Side-chain substitutions in a minibinder against tRNA-specific adenosine deaminase

The target is a tRNA-specific adenosine deaminase from Hyphomicrobiales, a type of enzyme that converts adenosine to inosine in the tRNA anticodon.

Target sequence: MELAMEEAIKAQGAGEVPIGALVVHKDGEVISRAYNLTKTTYDPSAHAEINALRIATSKIENNILKDYDLYVTLEPCLMCTVAITNARIRRLYFGAYANQQNEFTSSESARYLSSQECNHRPDIYGGILEIQNRELIKSFFQSKREG

The starting design, an 89-residue minibinder: DVAKINKTQMEVHSIMPQIHDRIHTIEDNRAAGGKGGSSAQNKRFLKQIKKLAKKLRKKLKKLRRLKKKNGVMFHPRYDEETLSRAKNV

Predicted complex (target, then binder):
Amino acid sequence: MELAMEEAIKAQGAGEVPIGALVVHKDGEVISRAYNLTKTTYDPSAHAEINALRIATSKIENNILKDYDLYVTLEPCLMCTVAITNARIRRLYFGAYANQQNEFTSSESARYLSSQECNHRPDIYGGILEIQNRELIKSFFQSKREG
Amino acid sequence: DVAKINKTQMEVHSIMPQIHDRIHTIEDNRAAGGKGGSSAQNKRFLKQIKKLAKKLRKKLKKLRRLKKKNGVMFHPRYDEETLSRAKNV
């Protein structure tokens, strides 16, 4: 998780929402590191998770990551959740939960993962350094307002 | 208090993979036809999963209390899924 937070800090330095992601082989090798680039690339799909998946699959020349785990500093949205399942990711580790008011108690991502449309479910581990990851995102929006 | 929340979250995440990996092993053994050695392993793992699930539930109760005291929202959706899988395997 700490390396993913380093990527989130790079995103912040680039004027992006501070979200970072890694793809890591189950033996511990970091295959890809990425951060949010939606503003920089003019691409609303260029989330940290998507960028990390693309780098990893290109590097190993395979669209299937069944022996790989994804780390991301923020709970993935529905788009990224579908991409993660399409890549057959083994484990999903995330930092902060995305909702502030129970948005994800009935979230679209959780519904998709339980649906018959979802043919692969990673093991999911949320809330890793949750407060620290939330504060990073919160401080970014505060600095944008001030500056 | 942040340190206590992080520590308790780490304890939860030390238990959850032990449950998940044993569930995956049981499921793989059943798909392969459930030969004699695999059947004994499945019985042993089912017992271990039950013990791990009790430990996980205690840690989740602690985590919920810590988050409530500190004004942090507790999101049980994936943790409760693990407990449900442990019960239904």
């Amino acid at each position: 998780m700490e390396l993913a937070m380093e990527e989130a800090i790079k995103a912040q330095g680039a004027g992006e929402v501070p979200i970072g992601a890694l793809v890591v082989h189950k033996d511990g090798e970091v295959i890809s590191r990425a951060y949010n680039l939606t503003k920089t690339t003019y691409d609303p799909s260029a989330h940290a998770e998507i960028n990390a998946l693309r780098i990893a699959t290109s590097k190993i020349e395979n669209n299937i990551l069944k022996d790989y785990d994804l780390y991301v500093t923020l709970e993935p949205c529905l788009m990224c959740t579908v991409a993660i399942t399409n890549a057959r990711i083994r484990r999903l580790y995330f930092g902060a939960y995305a909702n502030q008011q129970n948005e994800f108690t009935s979230s679209e991502s959780a519904r998709y993962l339980s649906s018959q449309e979802c043919n692969h479910r990673p093991d999911i581990y949320g809330g890793i350094l949750e407060i620290q990851n939330r504060e990073l995102i919160k401080s970014f929006f505060q600095s944008k307002r001030e500056g | 208090d942040v340190a206590k929340i992080n520590k308790t979250q780490m304890e939860v995440h030390s238990i959850m993979p032990q449950i998940h990996d044993r569930i995956h092993t049981i499921e793989d053994n059943r798909a392969a036809g459930g030969k004699g050695g695999s059947s004994a392993q499945n019985k042993r793992f089912l017992k271990q999963i039950k013990k791990l699930a009790k430990k996980l539930r205690k840690k989740l109760k602690k985590l919920r209390r810590l988050k409530k005291k500190n004004g942090v929202m507790f999101h049980p959706r994936y943790d409760e899924e693990t407990l449900s899988r442990a019960k239904n395997v």

The site centres on the target's strand from Asp123 to Gly126, with Arg91, Tyr93 and Phe94 on another strand and loops and helices around them. The binder's first helix lies along this surface, while its second helix, a loop and its third helix reach the surroundings. Every structure and outcome here is computed rather than measured, so the rankings are only predictions of binding.

The first candidate carries Met73→Leu in the binder's loop, where methionine rests against the target's Gln101. The substitution is predicted to be tolerated, and the starting design remains the incumbent, the best design so far. Leucine meets the target's Gln100 and Asn102 instead, apparently an even exchange.

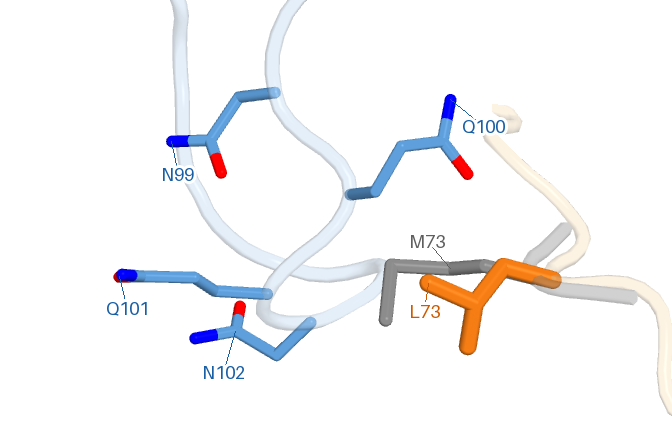
Met73→Leu beside the target's Asn99 to Asn102, with the old side chain gray, the new one orange and target residues blue. In every panel, a dashed line is a polar contact in that particular model; the text counts only contacts that most of the models share.

Ile5→Phe enlarges a first-helix residue that touches the target's Ile131. This candidate ranks lower and is dropped. The ring reaches both Glu130 and Ile131 of the target, so lost contact is no explanation; perhaps its bulk fits this spot poorly.

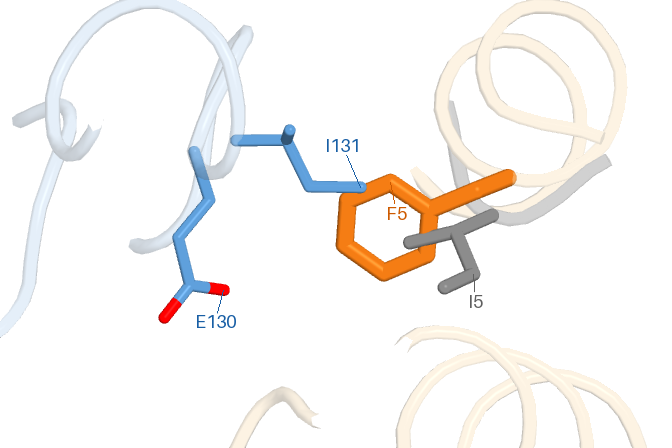
Ile5→Phe beside the target's Glu130 and Ile131.

Pro17→Glu replaces a proline in the first helix that lies against the target's Tyr125. The change is predicted to be advantageous, and this candidate becomes the incumbent. Glutamate keeps that contact, adds a salt bridge to the target's Arg91 and hydrogen bonds to its Tyr93. These bonds may help, as may removing proline, which cannot donate a helical backbone hydrogen bond.

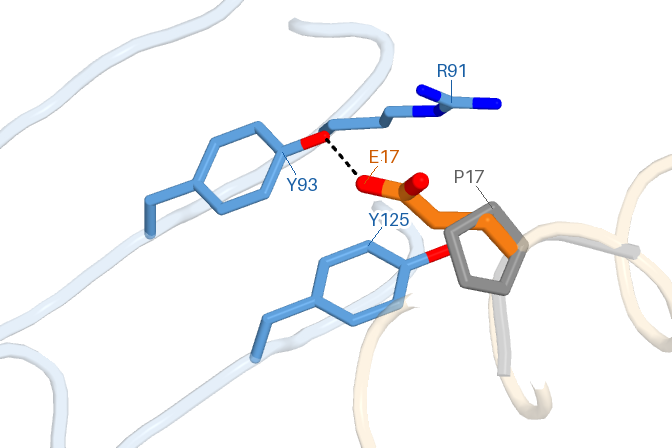
Pro17→Glu with the target's Arg91, Tyr93 and Tyr125.

Met73→Leu returns on the new incumbent, whose methionine touches the target's Asn102. The ranking hardly moves, and methionine stays. Leucine again meets the target's Gln100 and Asn102, polar residues that probably offer a hydrophobic side chain little.

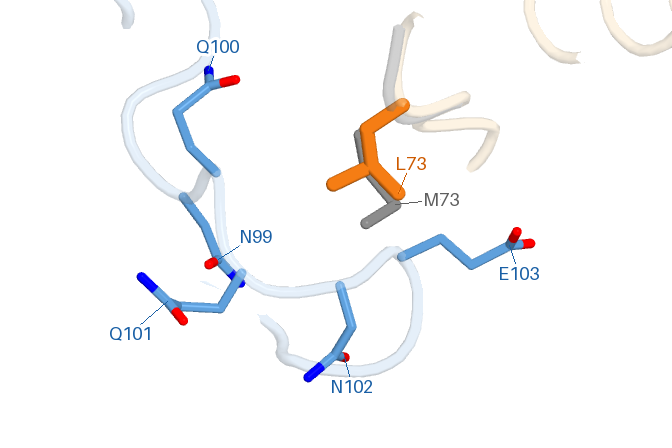
Met73→Leu along the target's Asn99 to Glu103.

Glu17→Lys reverses the charge of the binder residue that engages the target's Arg91, Tyr93 and Tyr125. It ranks about level with the incumbent, which keeps glutamate. Lysine lies against both tyrosines but brings a positive charge near Arg91. That this costs so little suggests the earlier gain owed more to replacing proline with a flexible, helix-compatible residue than to the salt bridge.

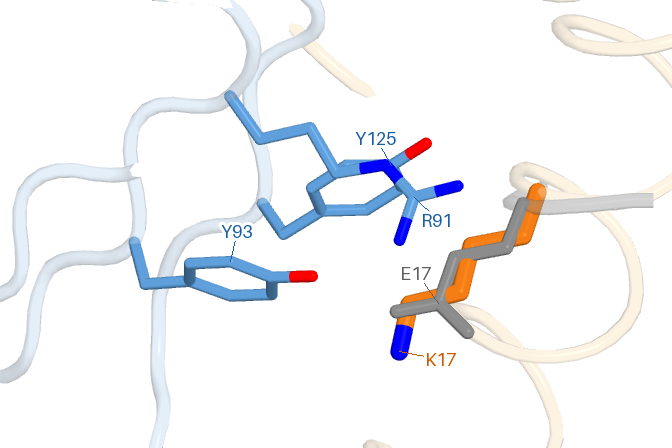
Glu17→Lys with the target's Arg91, Tyr93 and Tyr125.

In the second helix, Arg64→Lys alters the binder's salt-bridge partner for the target's Glu103. The model tolerates this, though it is not kept. Lysine finds no lasting partner on the target, so the bridge appears dispensable.

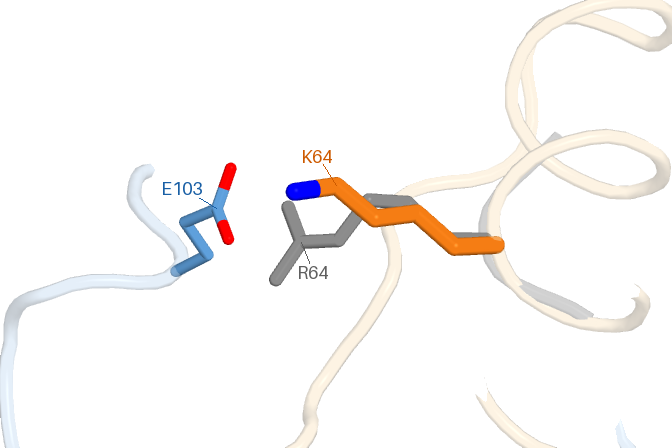
Arg64→Lys near the target's Glu103.

Glu17→Trp puts a large aromatic group where the binder's glutamate meets the target's Arg91 and the two tyrosines. It is predicted to be damaging. Tryptophan contacts the target's Tyr93 and Tyr125 without the salt bridge or hydrogen bond. Lysine lacks those too, so the rigid bulk of the indole is the likelier problem.

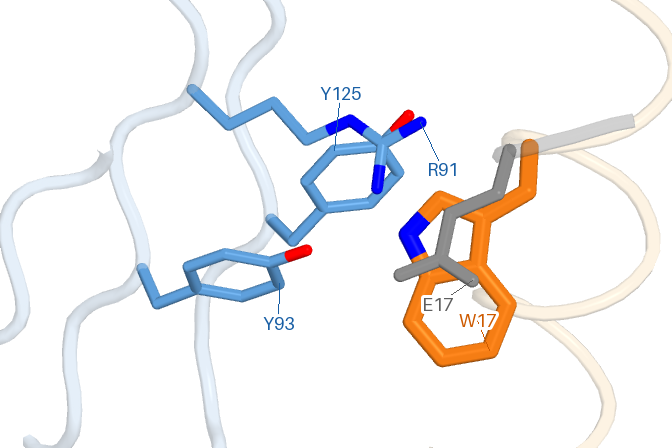
Glu17→Trp with the target's Arg91, Tyr93 and Tyr125.

Met16→Thr shortens a first-helix side chain that leans on the target's Tyr125. The prediction is essentially unchanged, and the incumbent stands. Threonine still reaches the ring, which suggests that methionine's length is unnecessary.

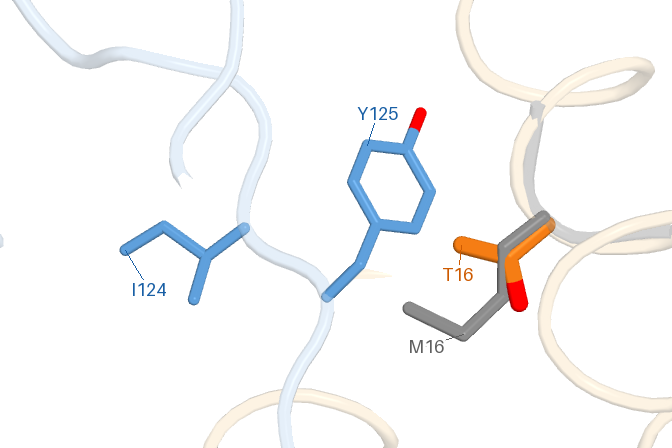
Met16→Thr beside the target's Ile124 and Tyr125.

One turn earlier, His13→Asn changes a residue that touches the target's Tyr125, Gly126 and Ile128 and hydrogen bonds to the Gly126 backbone. This candidate ranks alongside the incumbent without replacing it. Asparagine preserves the backbone bond and the Tyr125 contact, plausibly the parts that matter. The binder's Glu17 also loses its bridge to the target's Arg91, another sign that this pair is optional.

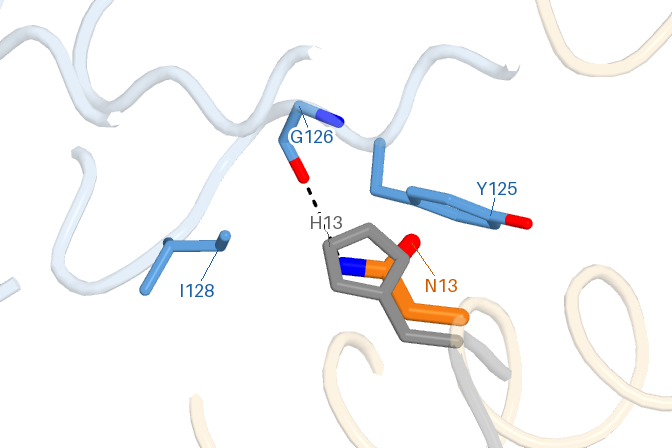
His13→Asn with the target's Tyr125, Gly126 and Ile128.

Met10→Trp replaces a first-helix methionine in contact with the target's Ile128. The effect is predicted to be neutral, and methionine is retained. Tryptophan makes no stable contact with the target, so this position may contribute little, although new hydrogen bonds from the third helix could mask a loss.

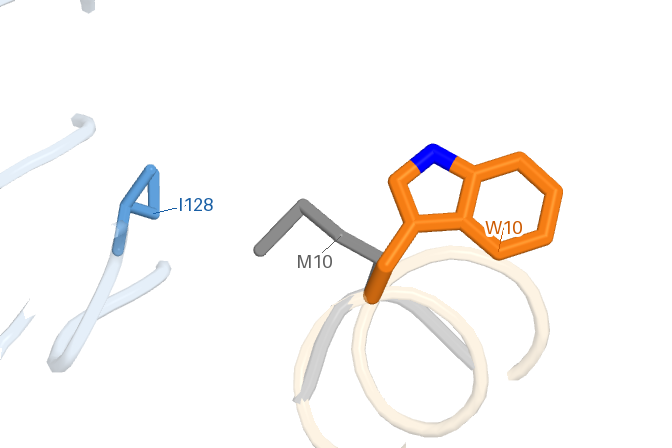
Met10→Trp near the target's Ile128.

Asp79→Tyr changes a third-helix residue that has no consistent contact with the target. The candidate ranks higher and becomes the incumbent, now carrying both Glu17 and Tyr79. The tyrosine only grazes the target's Tyr97 and Gly126, so direct contacts do not readily explain the gain. Removing a charge or steadying the helix might contribute.

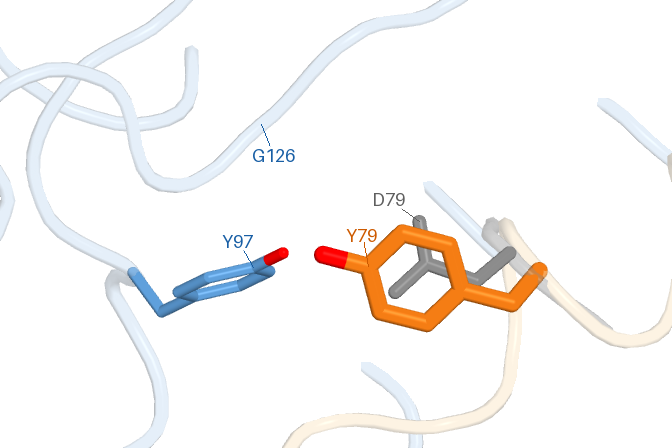
Asp79→Tyr near the target's Tyr97 and Gly126.

Met73→Gln makes the binder's loop more polar where it now touches the target's Asn102 and Glu103. It is predicted to be tolerated but is not adopted. Glutamine merely brushes the target's Glu130, and some contacts from the second and third helices disappear, apparently at little cost.

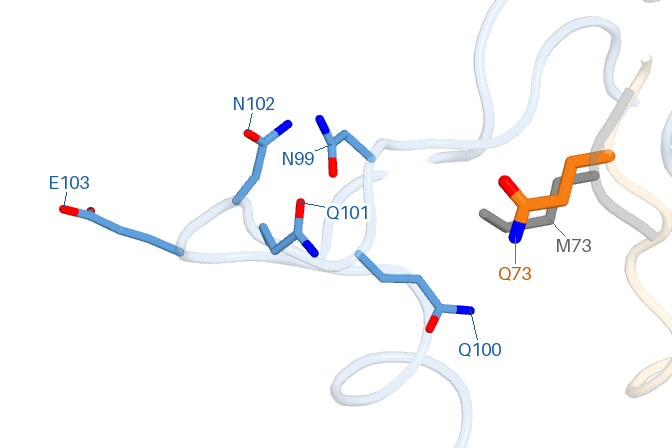
Met73→Gln along the target's Asn99 to Glu103.

Tyr78→Leu removes a third-helix ring that hydrogen bonds to the target's Glu75 and sits among its Phe94, Tyr97, Ala110 and Ile124. The two designs rank about equally, so tyrosine stays. Leucine holds on to Phe94 and Ile124, suggesting that covering this hydrophobic pair is the position's main job.

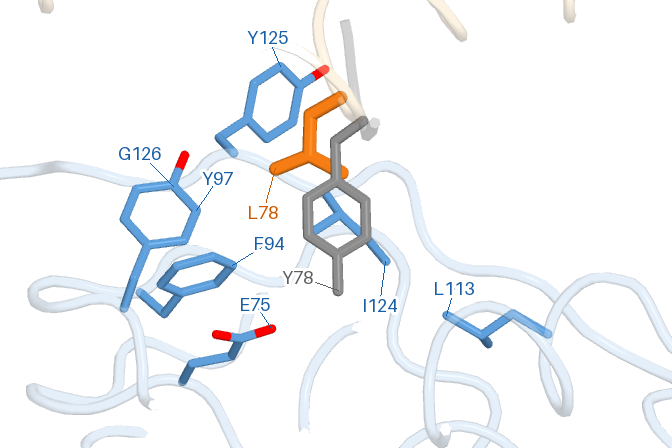
Tyr78→Leu among target residues including Glu75, Phe94, Tyr97 and Ile124.

Next door, Arg77→Tyr replaces a binder residue that touches the target's Ser106 and hydrogen bonds to its Ser114. No appreciable change is predicted, and arginine remains. Tyrosine keeps both interactions and adds packing and a backbone hydrogen bond at the target's Ala110, a reminder that extra contacts need not improve a ranking.

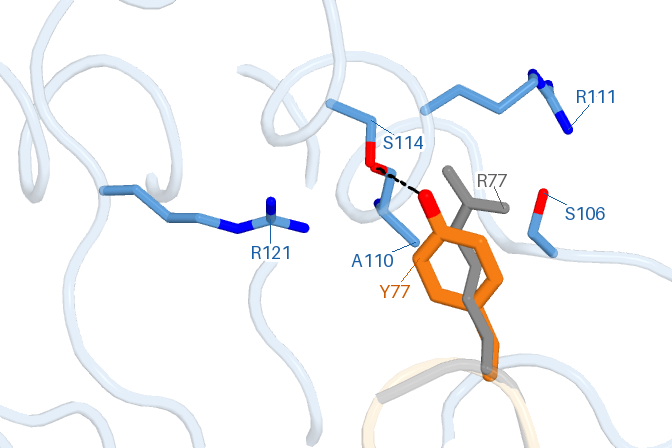
Arg77→Tyr with target residues including Ser106, Ala110 and Ser114.

Gln9→Glu adds a charge where the first helix rests on the target's Gly127. This ranks much the same and is not carried forward. Glutamate retains the contact, and its nearness to the target's similarly charged Glu130 seems to matter little.

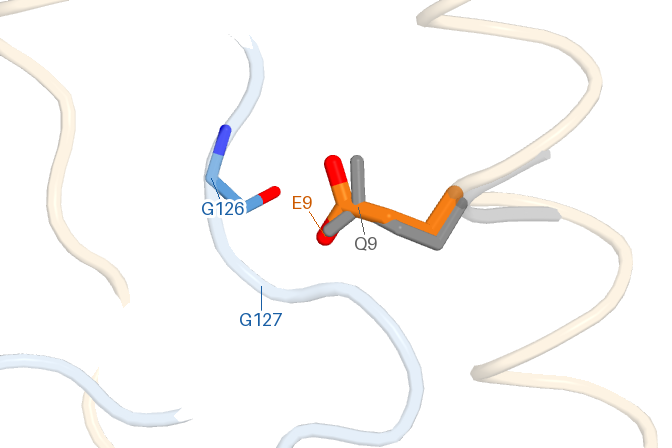
Gln9→Glu beside the target's Gly126 and Gly127.

Met73→Lys places a positive charge at the binder's contact with the target's Asn102 and Glu103. The result is a near tie, leaving the incumbent in place. Lysine touches Glu103 without forming a salt bridge, and the position looks indifferent to the chemistries tried.

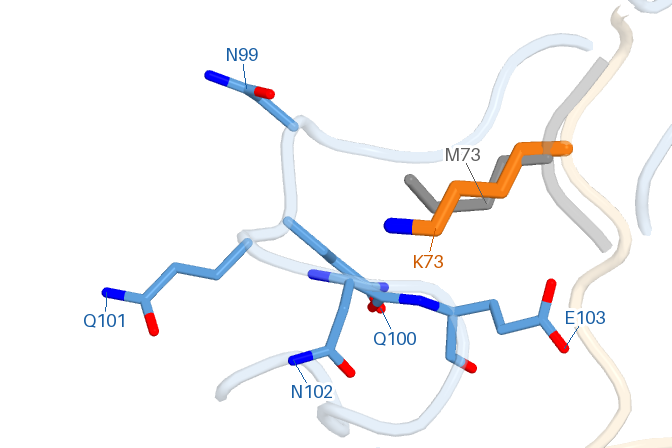
Met73→Lys along the target's Asn99 to Glu103.

His20→Lys alters a first-helix residue that lies against the target's Asp123 and Tyr125 and hydrogen bonds to the latter. The substitution is predicted to be damaging. Lysine gains a salt bridge to Asp123 but loses Tyr125, while the binder's Arg85 loses its own bridge to Asp123 and other third-helix contacts shift. The new charge pair may simply displace an existing one, leaving the lost tyrosine interactions uncompensated.

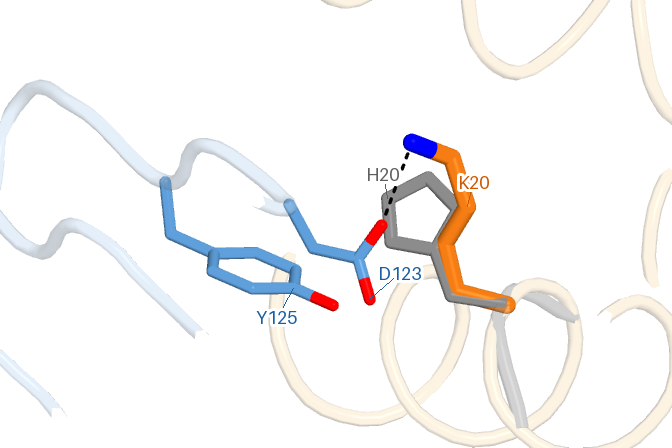
His20→Lys with the target's Asp123 and Tyr125.

Val72→Ile adds a carbon to a binder loop residue resting on the target's Ile131. It is predicted to be tolerated, with valine retained. Isoleucine makes the same contact, so either branched side chain seems adequate.

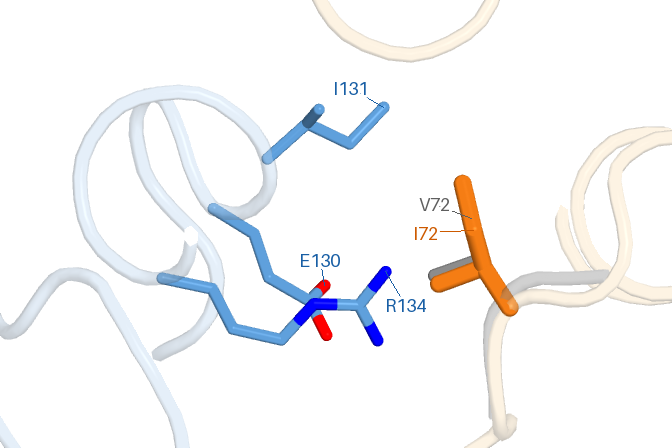
Val72→Ile near the target's Glu130, Ile131 and Arg134.

The best design overall carries Pro17→Glu/Asp79→Tyr. It ranks far higher than the start, and its interface is predicted with confidence.

Final sequence: DVAKINKTQMEVHSIMEQIHDRIHTIEDNRAAGGKGGSSAQNKRFLKQIKKLAKKLRKKLKKLRRLKKKNGVMFHPRYYEETLSRAKNV

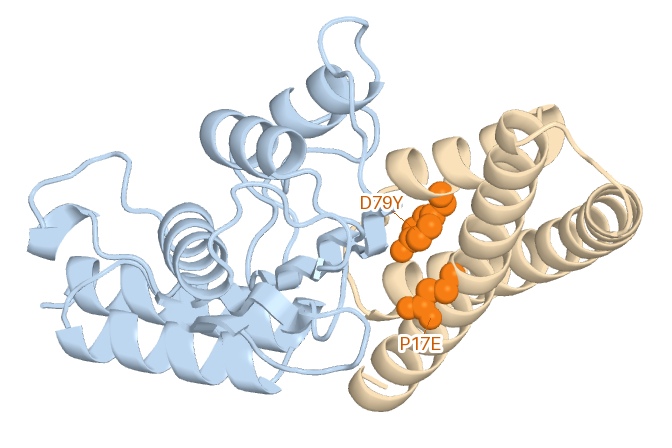
The final complex, with the target pale blue, the binder pale orange and the side chains from Pro17→Glu/Asp79→Tyr as orange spheres.

The predictions favor a helix along the target's Asp123 to Gly126, with binder positions 13, 16, 17 and 20 gathered around the target's Tyr125. Position 13 accepts histidine or asparagine, each bonding to the target's backbone, and position 16 accepts methionine or threonine. Position 17 does best with a flexible polar residue, glutamate or lysine, and position 20 with histidine that engages the tyrosine. The binder's Asp21, His24 and Lys67 add polar contacts whose importance is untested.

In the third helix, the predictions accept tyrosine or leucine at 78 over the target's Phe94 and Ile124, and prefer tyrosine to aspartate at 79 for reasons that remain unclear. Binder positions 9, 10, 64, 72, 73 and 77 tolerate the substitutions tried without gaining from them. The choices to avoid are proline or tryptophan at 17, phenylalanine at 5, and lysine at 20, even though it offers a salt bridge.